# Antibody substitutions against a Bifidobacteriaceae helix-turn-helix regulator

The target was a helix-turn-helix transcriptional regulator from Bifidobacteriaceae, or possibly one domain of it.

Target sequence: MTTATISPKVAAQAESVSLQDIVTRNMKVAMTLRNVKQKDLANALGVDRSSISQKMTRRVAWSLEDIEKASDFFHVKPEALVAGHGFEPWTSGL

Starting antibody Fv, with heavy and light chains each numbered sequentially: VH: EVQLVQSGAEVKKPGSSVKVSCKASGGSFRTSVFSWVRQAPGQGLEWMGGILPQADLDNYAQKFQGRVTITADESTSTAYMELSSLRSEDTAVYYCARALIERGYYFDSWGQGTLVTVSS VL: NFMLTQPHSVSESPGKTVTISCTRSSGSIGRYPVYWYQQRPGSAPTTVIYRNDERPSGVPDRFSGSIDSSSNSASLTISGLKTEDEADYYCQSGGSAIFAVVFGGGTKLTVL

Co-folded model of the target and the binder:
Amino acid sequence: MTTATISPKVAAQAESVSLQDIVTRNMKVAMTLRNVKQKDLANALGVDRSSISQKMTRRVAWSLEDIEKASDFFHVKPEALVAGHGFEPWTSGL
Amino acid sequence: EVQLVQSGAEVKKPGSSVKVSCKASGGSFRTSVFSWVRQAPGQGLEWMGGILPQADLDNYAQKFQGRVTITADESTSTAYMELSSLRSEDTAVYYCARALIERGYYFDSWGQGTLVTVSS
Amino acid sequence: NFMLTQPHSVSESPGKTVTISCTRSSGSIGRYPVYWYQQRPGSAPTTVIYRNDERPSGVPDRFSGSIDSSSNSASLTISGLKTEDEADYYCQSGGSAIFAVVFGGGTKLTVL
């Protein structure tokens, strides 16, 4: 019996903008809004600074735990960090 | 408040490129989104793309993806829009517009506009 | 991906009231703030309403904005019309992509 598996990387390349791209963009906007540096986000997520740099350049994926901790750190709902239409400061909870 | 002053009108041939500048004065350059909006003669406003300099993050309307590049120079507080492979349909007034990120993506300041005419 | 639909033109006499509609084709009008811009011939646009119903400093209180969830639309209302109000008016909203905004098609207001 044969099962077909679609690699997450292949599925992401079939689309113009991946969910990981959306999260990265939303993280960058949130950091600008809060004047947060990568080192501060690294501390909030409990990872080293190089790990954040790798996530920002798409070499390492954001985890669900990263999104949860970042949403707490930024005081937004997790949905704001994955929204495809982008982070809208007025409507996203400040 | 913020004033946006754009470079002068340009006449271009089809197939060439144009680069329009937008100098901001009055502060908050790094934390502003600078967008480019064009208006063809007798037509409405059309968003082309924007940049957030602090994050070095740009995004573009799908229609212009691959032909437009938006950049920012923090040292001169100047945003740029370059549109390549020009066609007669690109004849328009090109506006730069600014949004403070903490207030949403509405444009609280507009440049005076730059007429780009594409003709043979 | 959505559109904002405005009437192509409206006209009304000085001293009267006009309302310009802006209907969103998909997604809720109330989820993202609506902005209104005035553009006089040969000039850049200026903001007359931000965040649905707020006026920037210097905009007369005869300009007002509203949202109607049942028709999925926003409205710009100008009371006490003056000849100087003759201009093109554009609504704007977001929700399609980061930084991206969508403009309505524009409404030419004529004051007769």

All structures and binding outcomes here were predicted computationally, and none was measured in an experiment.

## Trial 1: heavy I101L + light F99R

Heavy I101L + light F99R decreased predicted affinity, so the starting design remained the baseline. Heavy I101 in CDR-H3 had rested against target V29 and T32, while light F99 in CDR-L3 grazed V29. The variant could not be placed reliably. A charge beside the nonpolar valine may have been costly, but the pairing left the cause open.

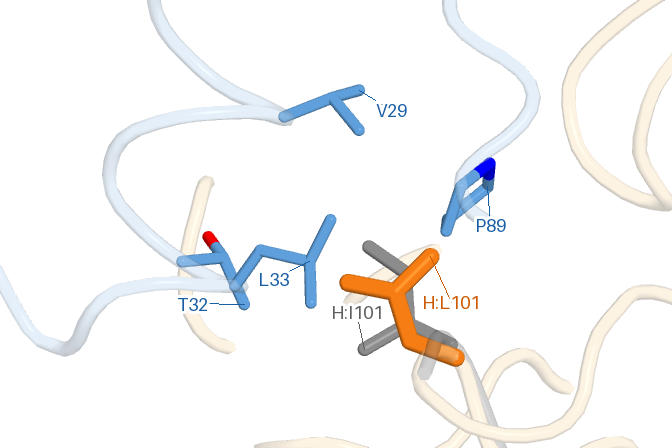
Heavy I101L overlaid on the baseline pose, with the old side chain gray, the new one orange, and target V29, T32, L33 and P89 blue. Only one of the repeated predictions is pictured each time, with dashes for its possible hydrogen bonds; the text follows the consensus of the predictions, so the two can differ.

## Trial 2: light A97D

Light A97D left predicted affinity about the same and was not kept. In place of alanine's faint contact with target G84 and H85, the CDR-L3 aspartate formed a salt bridge with target R25. Meanwhile, light Y32 lost its hydrogen bond to target H85, which may have offset the gain.

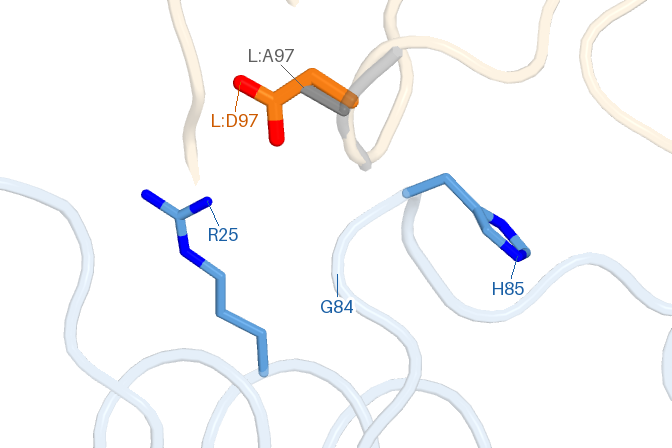
Light A97D beside target R25, G84 and H85.

## Trial 3: light P33Y

Predicted affinity decreased with light P33Y, and the baseline stood. This CDR-L1 proline had sat against target E88 and W90, but the tyrosine variant had no dependable pose. Proline is compact and restricts the backbone, so a large aromatic replacement may have crowded the site or reshaped the loop.

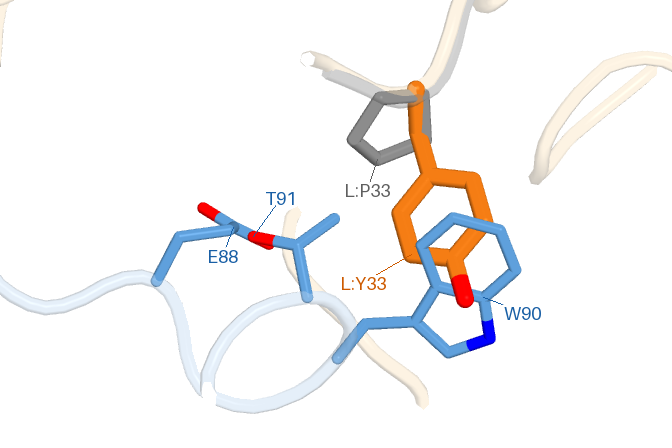
Light P33Y overlaid on the baseline pose near target E88, W90 and T91.

## Trial 4: light P33V + light R51L

Light P33V + light R51L caused a large decrease in predicted affinity and was dropped. Both the proline and light R51, in CDR-L2, had leaned on target W90. Disturbing them together may have removed support for that tryptophan, although the new pose was too uncertain to tell.

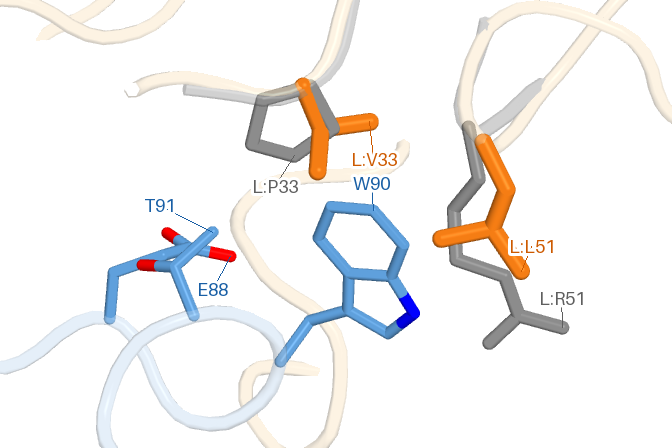
Light P33V + light R51L overlaid on the baseline pose near target E88, W90 and T91.

## Trial 5: light P33I + light S96T

With light P33I + light S96T, predicted affinity decreased sharply, leaving the baseline unchanged. Light S96 in CDR-L3 had only brushed target H85, and no trustworthy pose emerged for the variant. Losing the proline beside target E88 and W90 was common to this and the previous two trials, making it the likelier cause, though the threonine could have contributed.

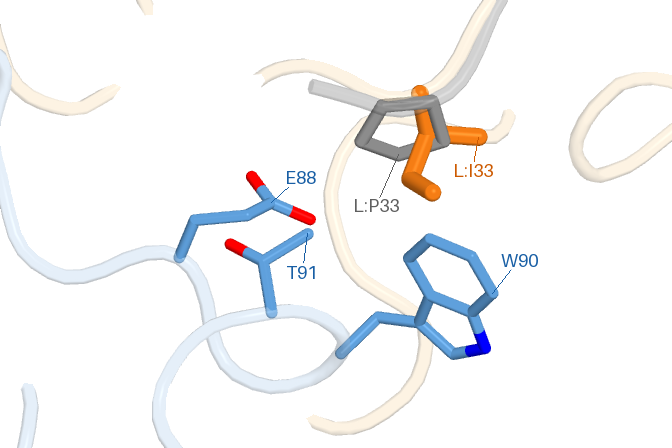
Light P33I overlaid on the baseline pose near target E88, W90 and T91.

## Trial 6: light R31S + light Y32F

Light R31S + light Y32F made little difference to predicted affinity and was not retained. In CDR-L1, phenylalanine preserved the packing against target H85 but lacked tyrosine's hydroxyl and lost the hydrogen bond. The pose shifted, and light S31 skimmed target W90 and T91, where arginine had skimmed T91. The hydrogen bond appeared dispensable in this setting.

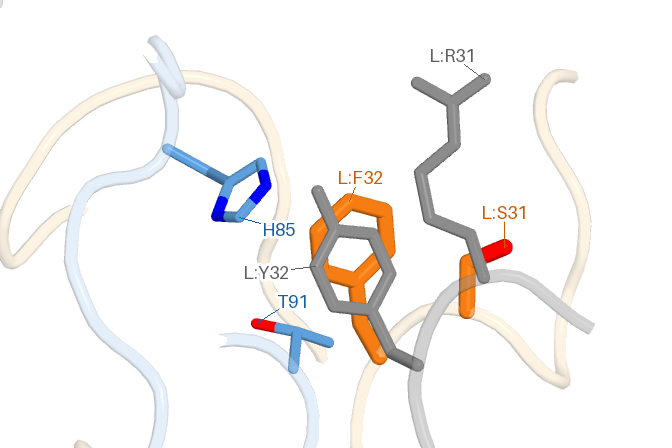
Light R31S + light Y32F with target H85 and T91.

## Trial 7: heavy L52R + light F99Y

A large decrease in predicted affinity followed heavy L52R + light F99Y, and both were discarded. Heavy L52 in CDR-H2 had pressed against target T32, with light F99 at the edge of target V29. The variant's placement was unreliable. Both substitutions added polarity near a largely nonpolar stretch of helix, a plausible mismatch.

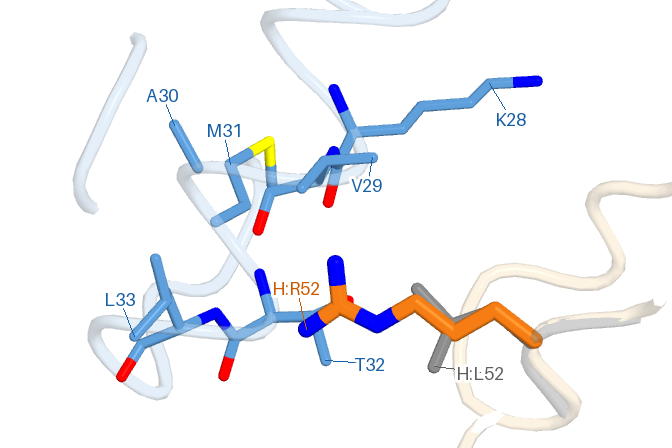
Heavy L52R overlaid on the baseline pose along target K28 through L33.

## Trial 8: heavy Q54T

Heavy Q54T increased predicted affinity and became the baseline. Like glutamine, the shorter threonine in CDR-H2 lay against target T32, but the pose moved. Heavy R30 gained a hydrogen bond to the target T32 backbone and contact with N35, while heavy V33 met target F87. Light P33 lost its packing with target W90, as did light I98 with target G86. The benefit probably came from this wider rearrangement.

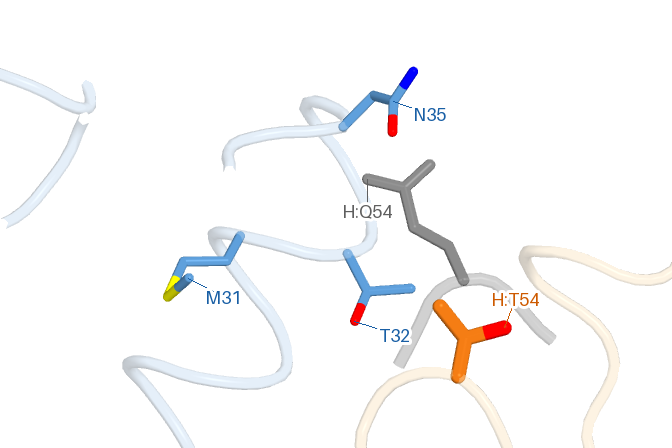
Heavy Q54T with target M31, T32 and N35.

## Trial 9: heavy I101L + light A97D

Predicted affinity increased with heavy I101L + light A97D, and both were carried forward. Heavy I101 had contacted target T32 and L33 in the shifted pose, and leucine reached V29 as well. Light D97 replaced a marginal contact with target G86 by a salt bridge to R25.

Both substitutions had appeared earlier without a gain. The new pose may have suited them better, or light F99R may have masked a benefit in trial 1, so neither could take sole credit.

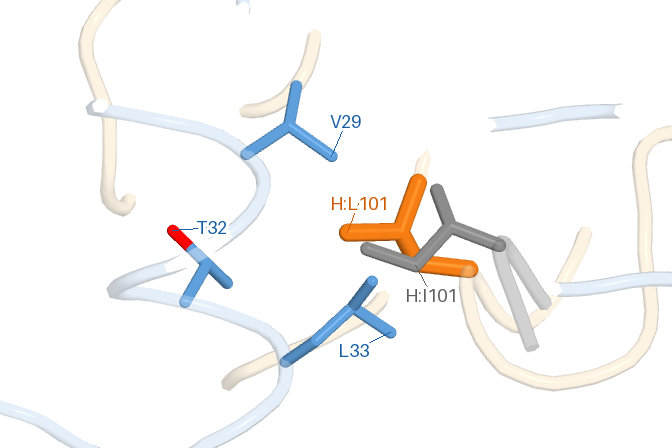
Heavy I101L against target V29, T32 and L33.

## Trial 10: light R51Y + light D97I

Light R51Y + light D97I decreased predicted affinity and was set aside. Isoleucine gave up the salt bridge to target R25 and only grazed G84 and H85. Neither residue at light 51 engaged the target consistently. The pose shifted and light Y32 settled against target H85, but the lost charge pair may have outweighed that contact.

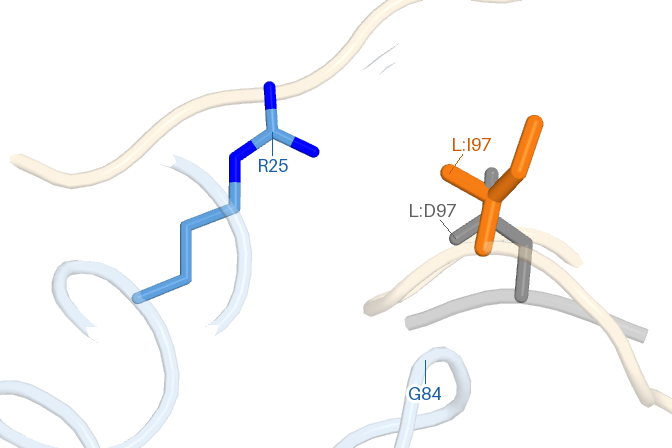
Light D97I near target R25 and G84.

## Trial 11: heavy D58W + light R31Y

After heavy D58W + light R31Y, predicted affinity decreased, so neither was kept. Heavy D58 in CDR-H2 had lightly touched target R25, as light R31 had target H85. Neither aromatic replacement found a lasting partner. Such small contact changes did not clearly explain the result.

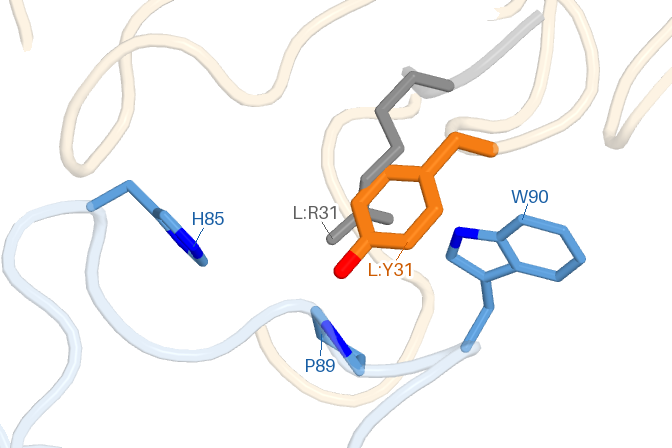
Light R31Y with target H85, P89 and W90.

## Trial 12: heavy L57D + light G95R

Heavy L57D + light G95R lowered predicted affinity, and the baseline held. In CDR-H2, leucine's packing against target R25 gave way to a salt bridge with it and contact with K28. Light 95 merely traded a faint touch on target H85 for one on G84. The salt bridge may not have repaid the cost of stripping water from aspartate, or replacing glycine may have strained CDR-L3.

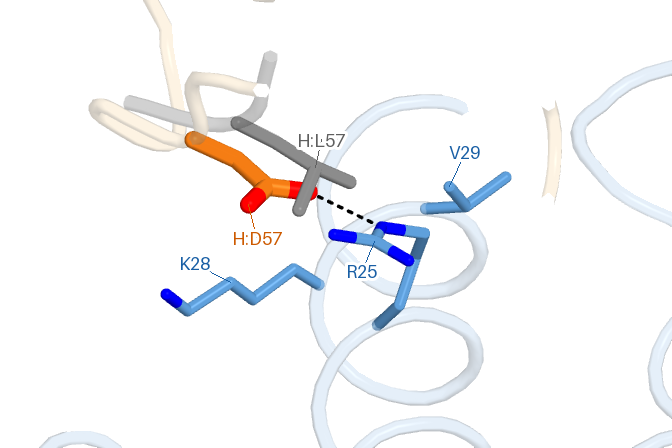
Heavy L57D beside target R25, K28 and V29.

## Trial 13: heavy L101T

On its own, heavy L101T greatly decreased predicted affinity, so leucine stayed. It had covered target V29, T32 and L33, whereas the threonine variant found no convincing pose. A shorter, more polar side chain probably could not fill this hydrophobic patch.

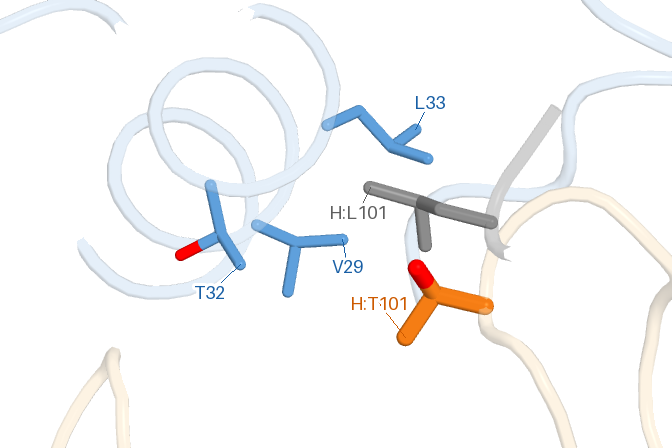
Heavy L101T with target V29, T32 and L33.

## Trial 14: light Y32R + light F99L

Predicted affinity was essentially unchanged by light Y32R + light F99L, which was not adopted. Where tyrosine had only skirted target H85 and E88, arginine lay against both and formed a salt bridge with E88. Light 99 had no persistent contact before or after. The added interactions may have been balanced by the cost of immobilizing a flexible, well-hydrated arginine.

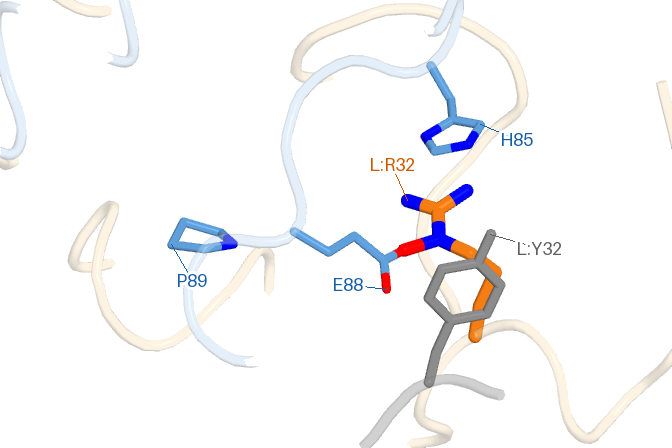
Light Y32R near target H85, E88 and P89.

## Trial 15: heavy R30F + light P33G

Heavy R30F + light P33G brought a decrease in predicted affinity and was rejected. In CDR-H1, phenylalanine kept arginine's contact with target N35 but lost the hydrogen bond to the T32 backbone. Light 33 went from brushing target E88 to brushing W90. The missing bond, a looser CDR-L1, or both could have been responsible.

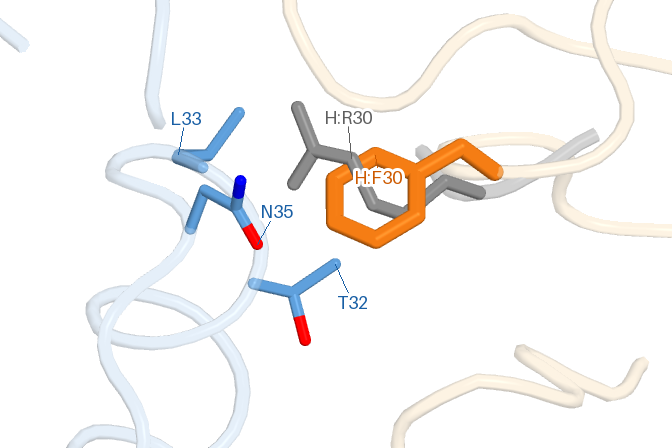
Heavy R30F beside target T32, L33 and N35.

## Trial 16: light Y32I + light R51M

With light Y32I + light R51M, predicted affinity held roughly level, and the baseline stayed. Isoleucine retained a slight contact with target E88 but not H85, and light 51 remained without a steady partner. Neither original side chain seemed to contribute much in this pose.

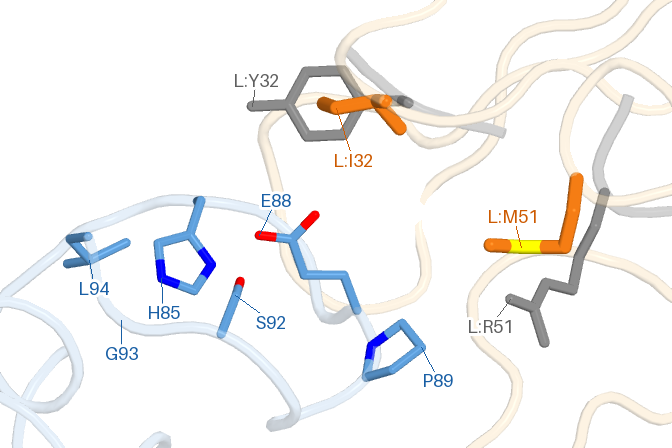
Light Y32I + light R51M with target H85, E88, P89 and S92 through L94.

## Trial 17: heavy Y105S + light S96V

Heavy Y105S + light S96V increased predicted affinity, and both joined the baseline. The CDR-H3 tyrosine had scarcely reached target E88. Serine nestled against target F87 and hydrogen-bonded to E88 through both its backbone and its side chain. Light 96, previously unengaged, now rested on target G84 and shared a backbone-to-backbone hydrogen bond with G86. Removing the bulky ring may have let this target segment approach more closely, but the two contributions were not separated.

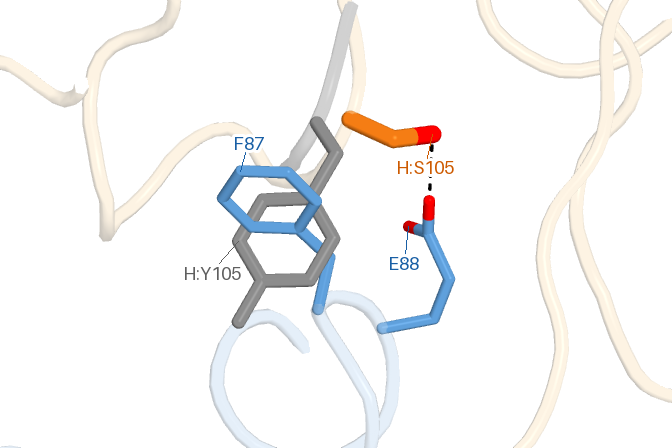
Heavy Y105S with target F87 and E88.

## What this target wants from a binder

The best design came from trial 17 and carried heavy Q54T + I101L + Y105S and light S96V + A97D. Its predicted affinity was far above the start's, and its interface was modelled with moderate confidence.

Final sequence: VH: EVQLVQSGAEVKKPGSSVKVSCKASGGSFRTSVFSWVRQAPGQGLEWMGGILPTADLDNYAQKFQGRVTITADESTSTAYMELSSLRSEDTAVYYCARALLERGSYFDSWGQGTLVTVSS VL: NFMLTQPHSVSESPGKTVTISCTRSSGSIGRYPVYWYQQRPGSAPTTVIYRNDERPSGVPDRFSGSIDSSSNSASLTISGLKTEDEADYYCQSGGVDIFAVVFGGGTKLTVL

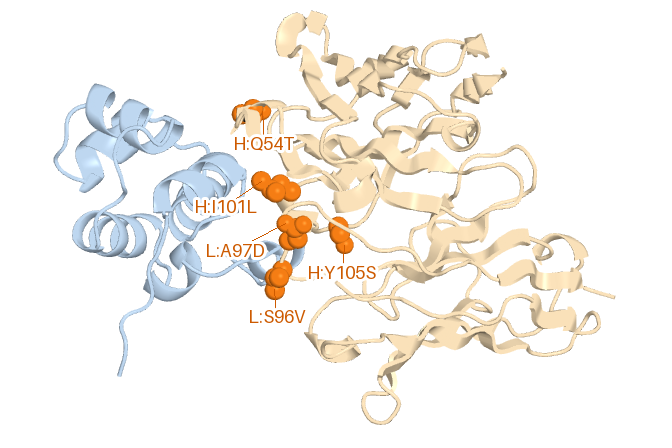
The whole final complex, with the target pale blue, the binder pale orange, and side chains that differ from the start as orange spheres.

Along the target's R25 to L33 helical face, the predictions favored aliphatic side chains. The clearest case was heavy L101 over V29, T32 and L33. Heavy L52 also met target T32, heavy L57 met R25 and K28, and light I98 met R25. Threonine was preferred to glutamine at heavy 54, in a pose that let heavy R30 hydrogen-bond to the target T32 backbone. Aspartate at light 97 had weaker support, since it helped only in a pair and its salt bridge was not among the final contacts.

Around target G84 to E88, the predictions favored a small polar residue at heavy 105 together with valine at light 96, both making backbone hydrogen bonds. Target F87 sat among mostly nonpolar partners: heavy V33, A99 and S105, and light F99 and V101. Light Y32 and P33 lay against target E88, although light 32 had tolerated varied replacements in earlier baselines.

The predictions argued against a small polar residue at heavy 101 and against replacing light P33. Less certainly, because they came in pairs, charges at heavy 52, heavy 57 and light 99 were also disfavored. A new salt bridge alone was no assurance of higher predicted affinity.